The target is an oxidoreductase from Alphaproteobacteria.

Target sequence: MTVIVTDTGFAPDDWTEGFVALGAANDAEALDVPSDADPNQIPICDGLHMVRIDFPSSADGRGFTIARALRLRGYTGRLRARGHVLADQYAMARRCGFDEVEIDASLAKRQPAEQWQFRANWQAHDYQNRLRGAATG

Starting nanobody binder, numbered sequentially along the chain: QVQLQESGGGLVQPGGSLRLSCAASGFTVSDEDMYWVRQAPEKGLEWVSTIEAGDGTTYYKDSVKGRFTVSRDNAKNTLYLQMNSLKPEDAAQYYCATIIYPGRLRVYRGQGTQVTVSS

Every structure and binding outcome described here is computed, not measured.

Q: The first candidate carries Glu32Gln in the binder's CDR1 loop, where the glutamate has no steady contact with the target. What does removing its charge do?

A: The ranking is about the same, so the starting design remains the current lead. Gln32 hydrogen-bonds to target Gln128 and rests against it and Leu131, but these contacts bring no predicted gain.

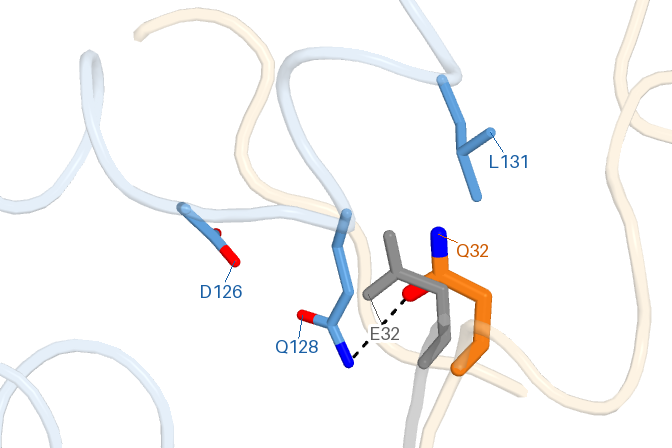
Glu32Gln is shown with the old side chain in gray, the new one in orange and target Asp126, Gln128 and Leu131 in blue. Dashes in these pictures mark polar contacts in a single prediction; the text counts only contacts that most of the models share.

Q: Binder Tyr108, in CDR3, also lacks a steady partner. How does Tyr108His fare?

A: It comes out about level in the prediction and is not kept. The pose shifts, but histidine finds no lasting contact either, suggesting that neither ring contributes much to the interface.

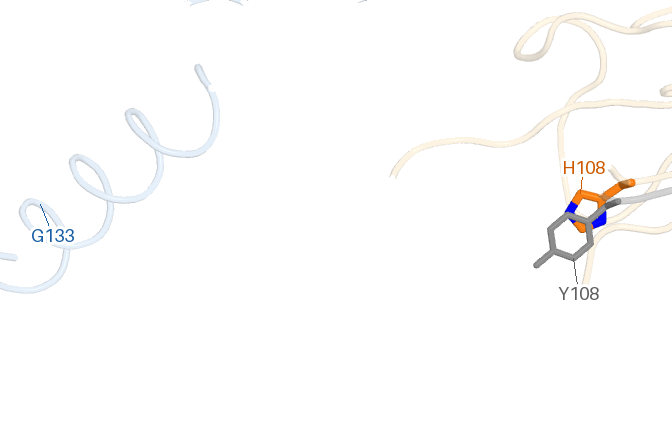
Tyr108His appears with target Gly133.

Q: In CDR1, binder Tyr35 lies against Arg68 and Leu72 on a target helix. What happens with Tyr35Val?

A: This candidate is predicted to bind far more weakly and is dropped. It cannot be placed reliably on the target. Valine is probably too short to cover the surface that the aromatic ring spans.

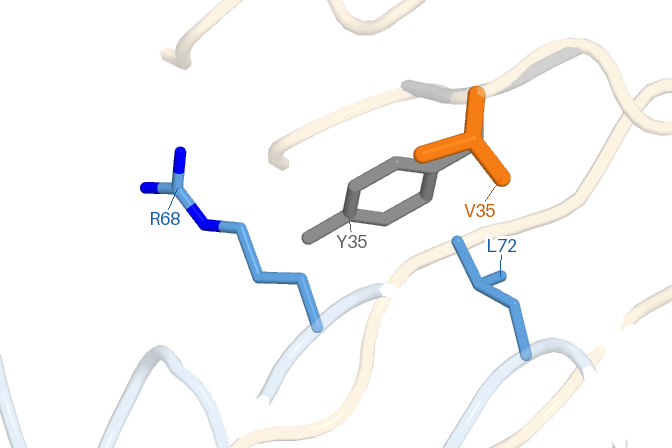
Tyr35Val is laid onto the earlier pose beside target Arg68 and Leu72.

Q: Binder Glu52, in CDR2, forms a salt bridge with target Arg68. In CDR3, Tyr101 touches target Arg95, Gly97 and Trp122 and hydrogen-bonds to the Gly97 backbone. What follows from Glu52Tyr with Tyr101Asp?

A: A large predicted loss follows, and the current lead stands. In a shifted pose, Tyr52 contacts target Arg68 and hydrogen-bonds to it, while Asp101 holds nothing steadily. Losing the charge pair, the ring at 101 or both could be responsible.

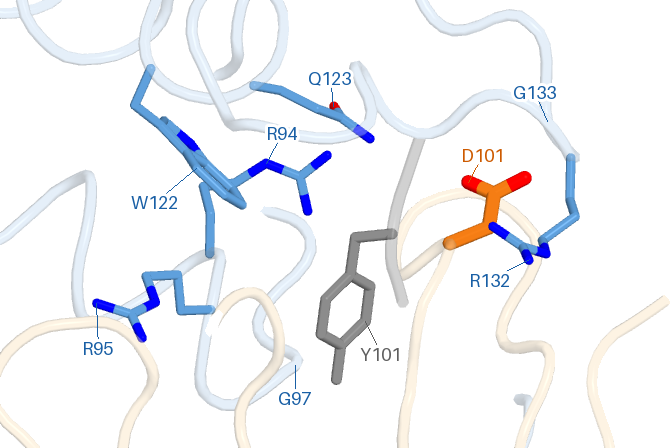
Tyr101Asp is drawn among target residues including Arg95, Gly97 and Trp122.

Q: Within CDR3, Pro102 rests on target Asn129, while binder Arg106 has no regular partner. How does Pro102Asp plus Arg106Thr compare?

A: The pair ranks higher and becomes the current lead. The pose shifts, with Asp102 lying against target Arg132 and hydrogen-bonding to it through the backbone; Thr106 makes no steady contact. A more negative loop may suit this arginine-rich surface, though neither mutation can be credited alone.

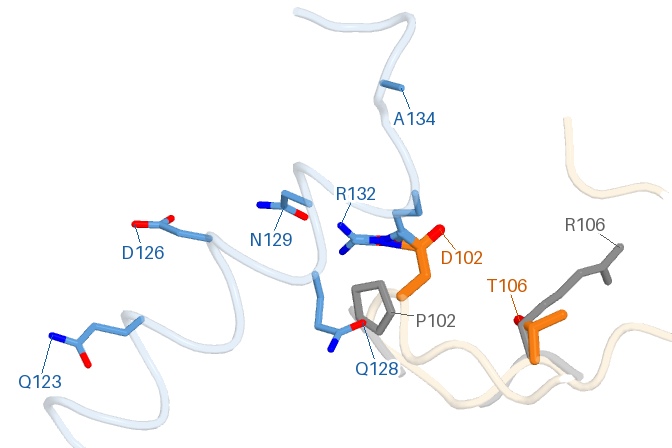
Pro102Asp and Arg106Thr are shown with target residues including Asn129 and Arg132.

Q: Binder Val107, in CDR3, only grazes target Arg71 and Leu72. What is the effect of Val107Gly?

A: It comes out far behind in the prediction and is set aside. Glycine grazes the same residues, but the binder moves. Its Asp33 switches salt bridges from target Arg68 to Arg95, its Val37 leaves target Leu72, and its Leu45 trades a backbone hydrogen bond to target Arg73 for one to Asn40. Valine may brace the loop in a way that flexible glycine cannot.

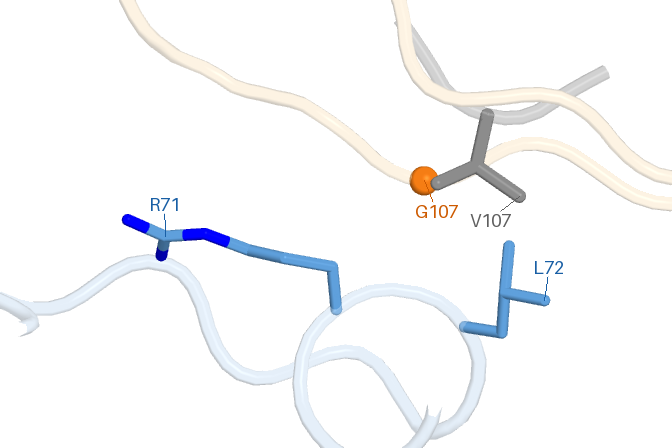
Val107Gly sits beside target Arg71 and Leu72.

Q: Ile99, at the base of CDR3, packs against target Leu72. Does Ile99Leu change the ranking?

A: Not appreciably, so isoleucine stays. Leu99 reaches target Arg68 as well as Leu72, while binder Leu105 loses touch with target Gly97. The two similarly sized hydrophobic side chains seem to serve about equally.

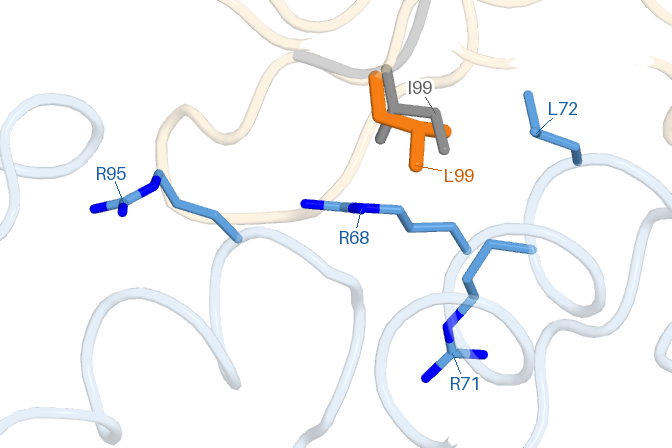
Ile99Leu is shown with target Arg68, Arg71, Leu72 and Arg95.

Q: Binder Glu52 pairs with target Arg68, and binder Asp102 engages target Arg132. What about Glu52Pro together with Asp102Thr?

A: The candidate ranks far lower and is not carried forward. The pose shifts, and neither new residue keeps a steady contact. Both acidic groups near target arginines are gone, and proline may also distort CDR2, but these effects cannot be separated.

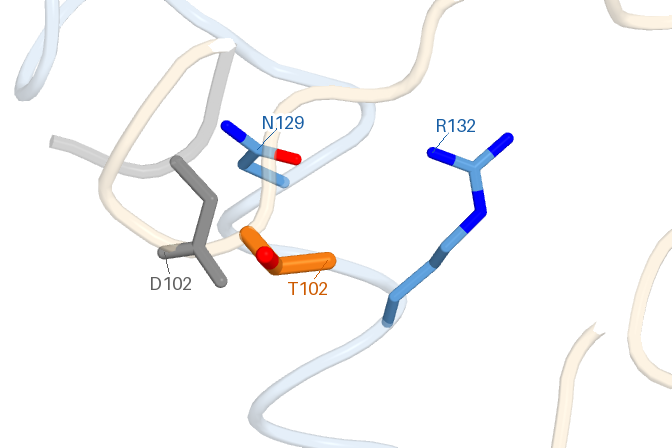
Asp102Thr appears with target Asn129 and Arg132.

Q: In the current lead, binder Tyr101 touches and hydrogen-bonds to target Arg94 and Gln128, the latter through its own backbone. How does Tyr101Asp fare alongside Glu52His, which replaces a salt-bridge partner of target Arg68?

A: Predicted binding is much weaker, so neither is kept. No dependable pose emerges. Every candidate so far that lacks Glu52 does poorly, which suggests its charge matters, although each has a second mutation.

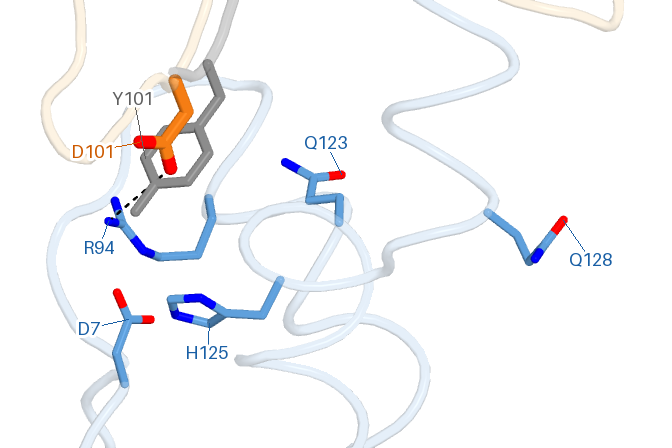
Tyr101Asp is drawn with target residues including Arg94, Gln123 and Gln128.

Q: What if that same Tyr101, bonded to target Arg94 and Gln128, changes alone through Tyr101Gln?

A: This candidate is predicted to bind more tightly and takes over as the current lead. In a shifted pose, Gln101 lies against target Arg94 and Trp122, hydrogen-bonds to the Arg94 backbone and uses its own backbone to bond with target Gln123. Binder Leu45 stops packing against target Arg73. A slimmer, neutral amide may let the loop settle more comfortably.

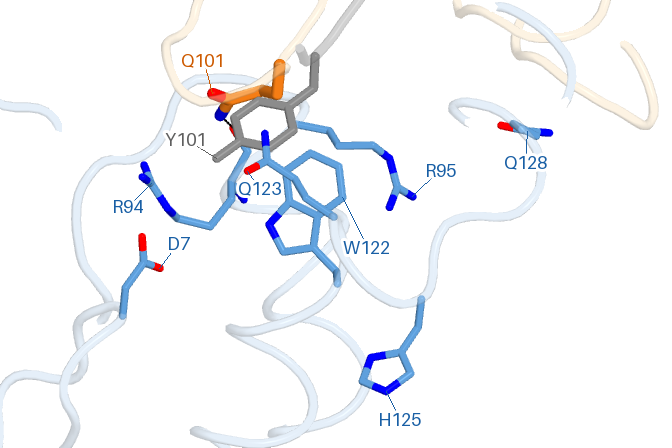
Tyr101Gln is shown among target residues including Arg94, Trp122, Gln123 and Gln128.

Q: Binder Glu32 now forms a salt bridge with target Arg132, while Gly26, also in CDR1, has no steady contact. What do Gly26Gln and Glu32Tyr do?

A: They leave the prediction essentially unchanged and are not adopted. Neither new side chain engages the target consistently, so this salt bridge appears dispensable.

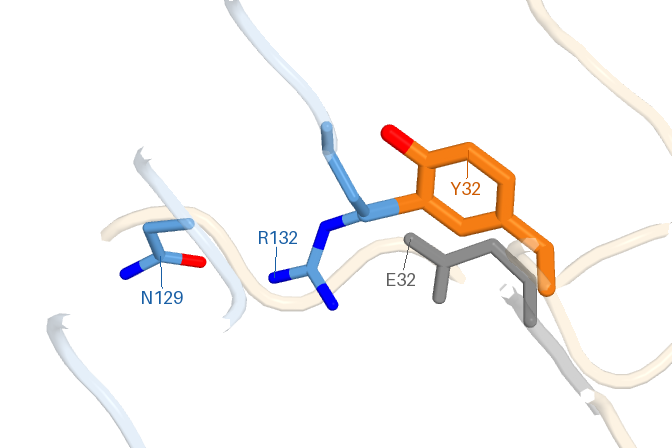
Glu32Tyr is pictured with target Asn129 and Arg132.

Q: Another CDR1 candidate combines Gly26Val, at that unengaged glycine, with Asp31Leu, where the aspartate just brushes target Gln128. Where does it rank?

A: It ranks about even with the current lead, which stays. Neither hydrophobic replacement finds a lasting partner, probably because both lie outside the core of the interface.

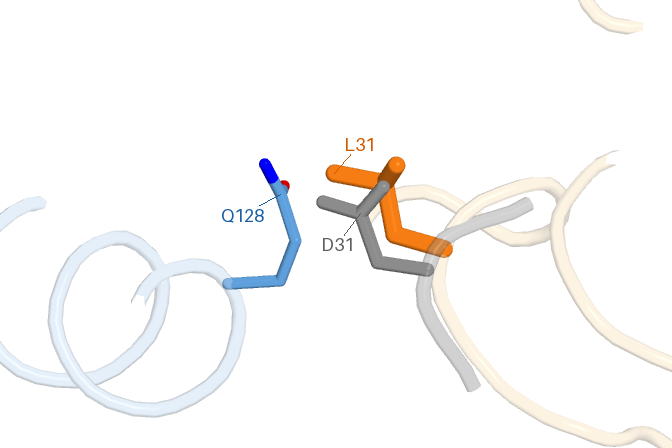
Asp31Leu is shown near target Gln128.

Q: Binder Ile99 rests on target Leu72, and binder Gln101 engages target Arg94, Trp122 and Gln123. What comes of Ile99Lys with Gln101Tyr?

A: The result is a large predicted loss, and both are discarded. The binder adopts a different pose, with Tyr101 against target Ala91, Arg94 and Arg95 and hydrogen-bonded to the Ala120 backbone. Lys99 puts a positive charge close to target Arg71, a plausible source of repulsion, though the pairing does not isolate it.

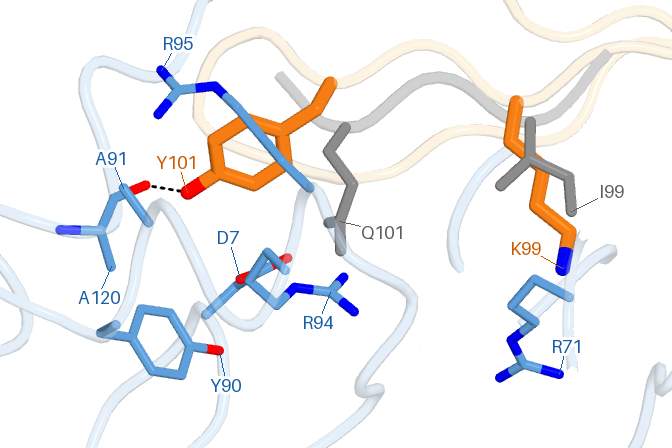
Gln101Tyr and Ile99Lys are shown with target residues including Arg71, Arg94 and Arg95, the old binder laid onto the new pose.

Q: In CDR1, Asp33 forms a salt bridge with target Arg68, while binder Val107 lightly touches target Arg71 and Leu72. How does Asp33Tyr plus Val107Asp perform?

A: It falls far behind in the prediction, leaving the current lead in place. With no reliable pose, the cause is uncertain. Removing a charge partner of target Arg68 could hurt, as could replacing a valine that may support CDR3.

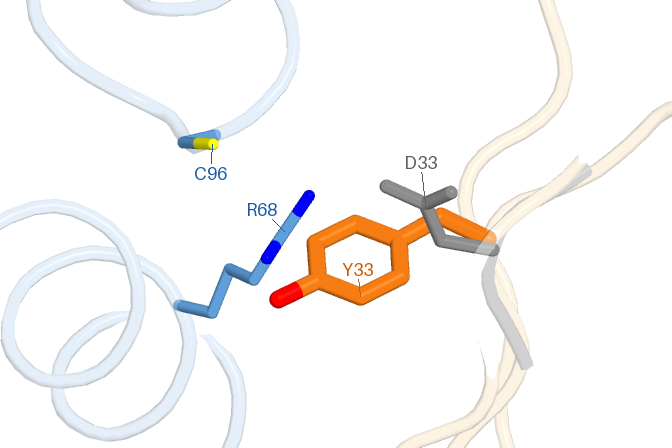
Asp33Tyr is laid onto the earlier pose beside target Arg68 and Cys96.

Q: Tyr59, in CDR2, makes only glancing contact with target Thr65, and binder Ile99 meets target Leu72. What is the outcome of Tyr59Asp with Ile99Met?

A: It is a predicted gain, and both mutations enter the current lead. Asp59 hydrogen-bonds to target Thr65, while Met99 spreads across target Arg68, Arg71, Leu72 and Cys96. Long, flexible and uncharged, methionine may fill this space better than isoleucine or leucine without the repulsion expected of lysine. Either mutation, or both, could supply the gain.

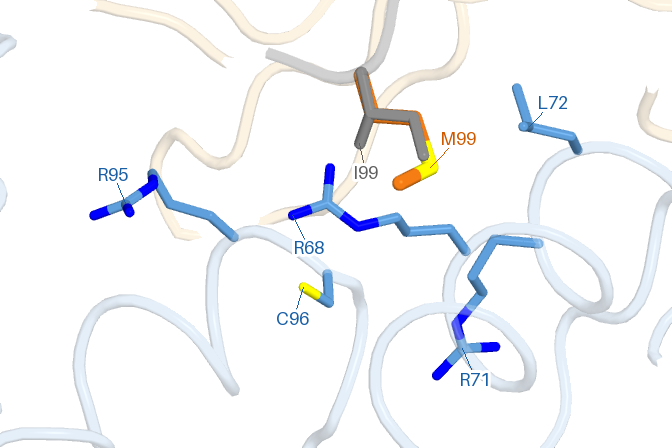
Ile99Met appears with target Arg68, Arg71, Leu72, Arg95 and Cys96.

Q: Binder Asp33 pairs with target Arg68, and binder Tyr35 now hydrogen-bonds to that arginine while lying against it and target Leu72. How do Asp33Glu and Tyr35Phe compare?

A: Together they rank lower and are not kept. Glu33 retains the salt bridge and Phe35 the packing, but the tyrosine's hydrogen bond disappears, as does contact between binder Asp31 and target Arg130. The missing hydroxyl or the longer acid may loosen a precise fit.

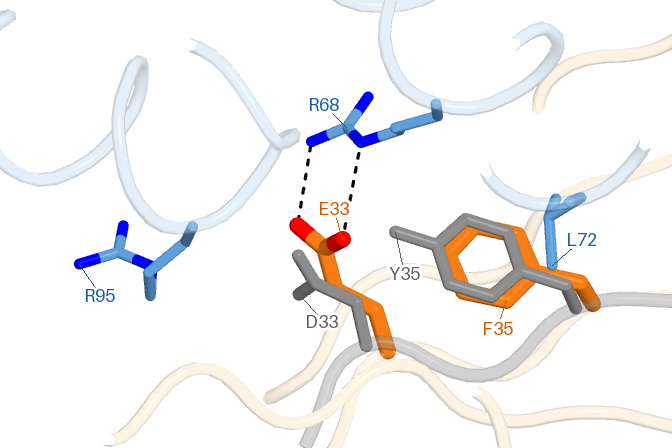
Tyr35Phe and Asp33Glu are drawn with target Arg68, Leu72 and Arg95.

Q: With binder Tyr35 against target Arg68 and Leu72, and binder Asp59 bonded to target Thr65, what do Tyr35Arg and Asp59Leu bring?

A: The candidate is predicted to bind far more weakly and is dropped. Its placement is too uncertain to show contacts. Arginine would probably repel target Arg68, and a leucine side chain cannot hydrogen-bond to target Thr65.

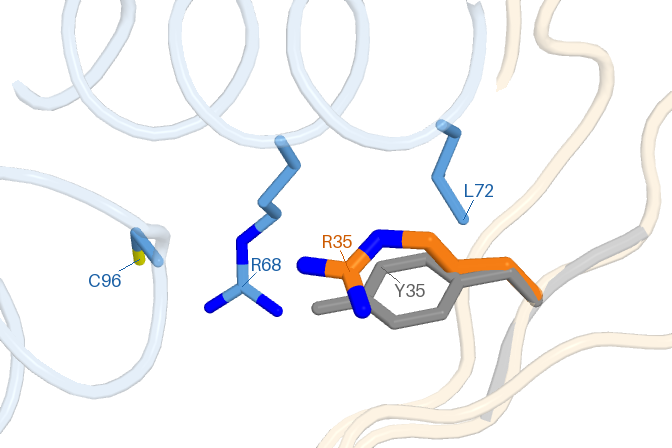
Tyr35Arg is laid onto the earlier pose with target Arg68, Leu72 and Cys96.

Q: In the current lead, binder Gln101 only skims target Arg94. What does Gln101Tyr do on its own?

A: It comes out behind in the prediction, so glutamine stays. Tyr101 lies against target Trp122 and Gln123 and hydrogen-bonds to the latter, while binder Asp31 loses contact with target Arg130. The added local contacts do not explain the loss; accommodating the ring may carry a cost elsewhere.

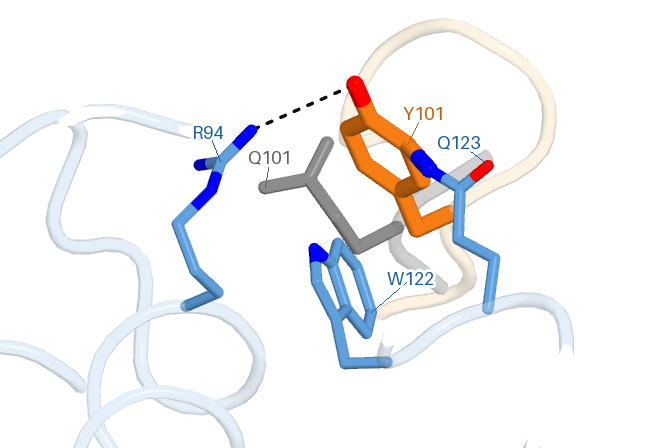
Gln101Tyr is shown with target Arg94, Trp122 and Gln123.

Q: Which candidate ranks highest overall?

A: The one carrying Tyr59Asp, Ile99Met, Tyr101Gln, Pro102Asp and Arg106Thr. It ranks far higher than the starting design, and its interface is predicted with confidence.

Its sequence: QVQLQESGGGLVQPGGSLRLSCAASGFTVSDEDMYWVRQAPEKGLEWVSTIEAGDGTTDYKDSVKGRFTVSRDNAKNTLYLQMNSLKPEDAAQYYCATMIQDGRLTVYRGQGTQVTVSS

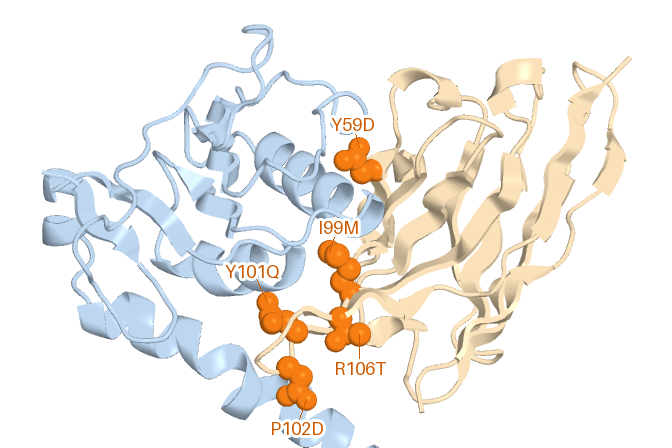
The whole final complex is shown with the target in pale blue, the binder in pale orange and side chains that differ from the start as orange spheres.

Q: What does this target want from a binder?

A: The predictions favor a close fit around target Arg68 and Leu72. On the binder, that means acidic Asp33 and Glu52 pairing with the arginine, Tyr35 offering both a ring and a hydroxyl, and an uncharged, hydrophobic side chain at 99. Met99 is favored in combination with Asp59, which hydrogen-bonds to target Thr65.

The binder's framework completes the modelled interface: Val37 meets target Leu72, Glu46 meets target Asn40, and Trp47 covers target Pro39, Thr65, Ala69 and Leu72. In CDR3, Leu105 rests on target Arg71. That loop also ranks best with Val107, Gln101 and the Asp102 and Thr106 pair, perhaps through shape and charge, since they make little direct contact in the final model. The changes tried at binder positions 26, 31, 32 and 108 matter little.

The predictions argue against valine at 35, glycine at 107 and tyrosine at 101. Less directly, from paired mutations, they discourage positive charge at 35 or 99 and removal of the acids at 33 and 52. Extra contacts at the edge of the site do not by themselves promise tighter predicted binding.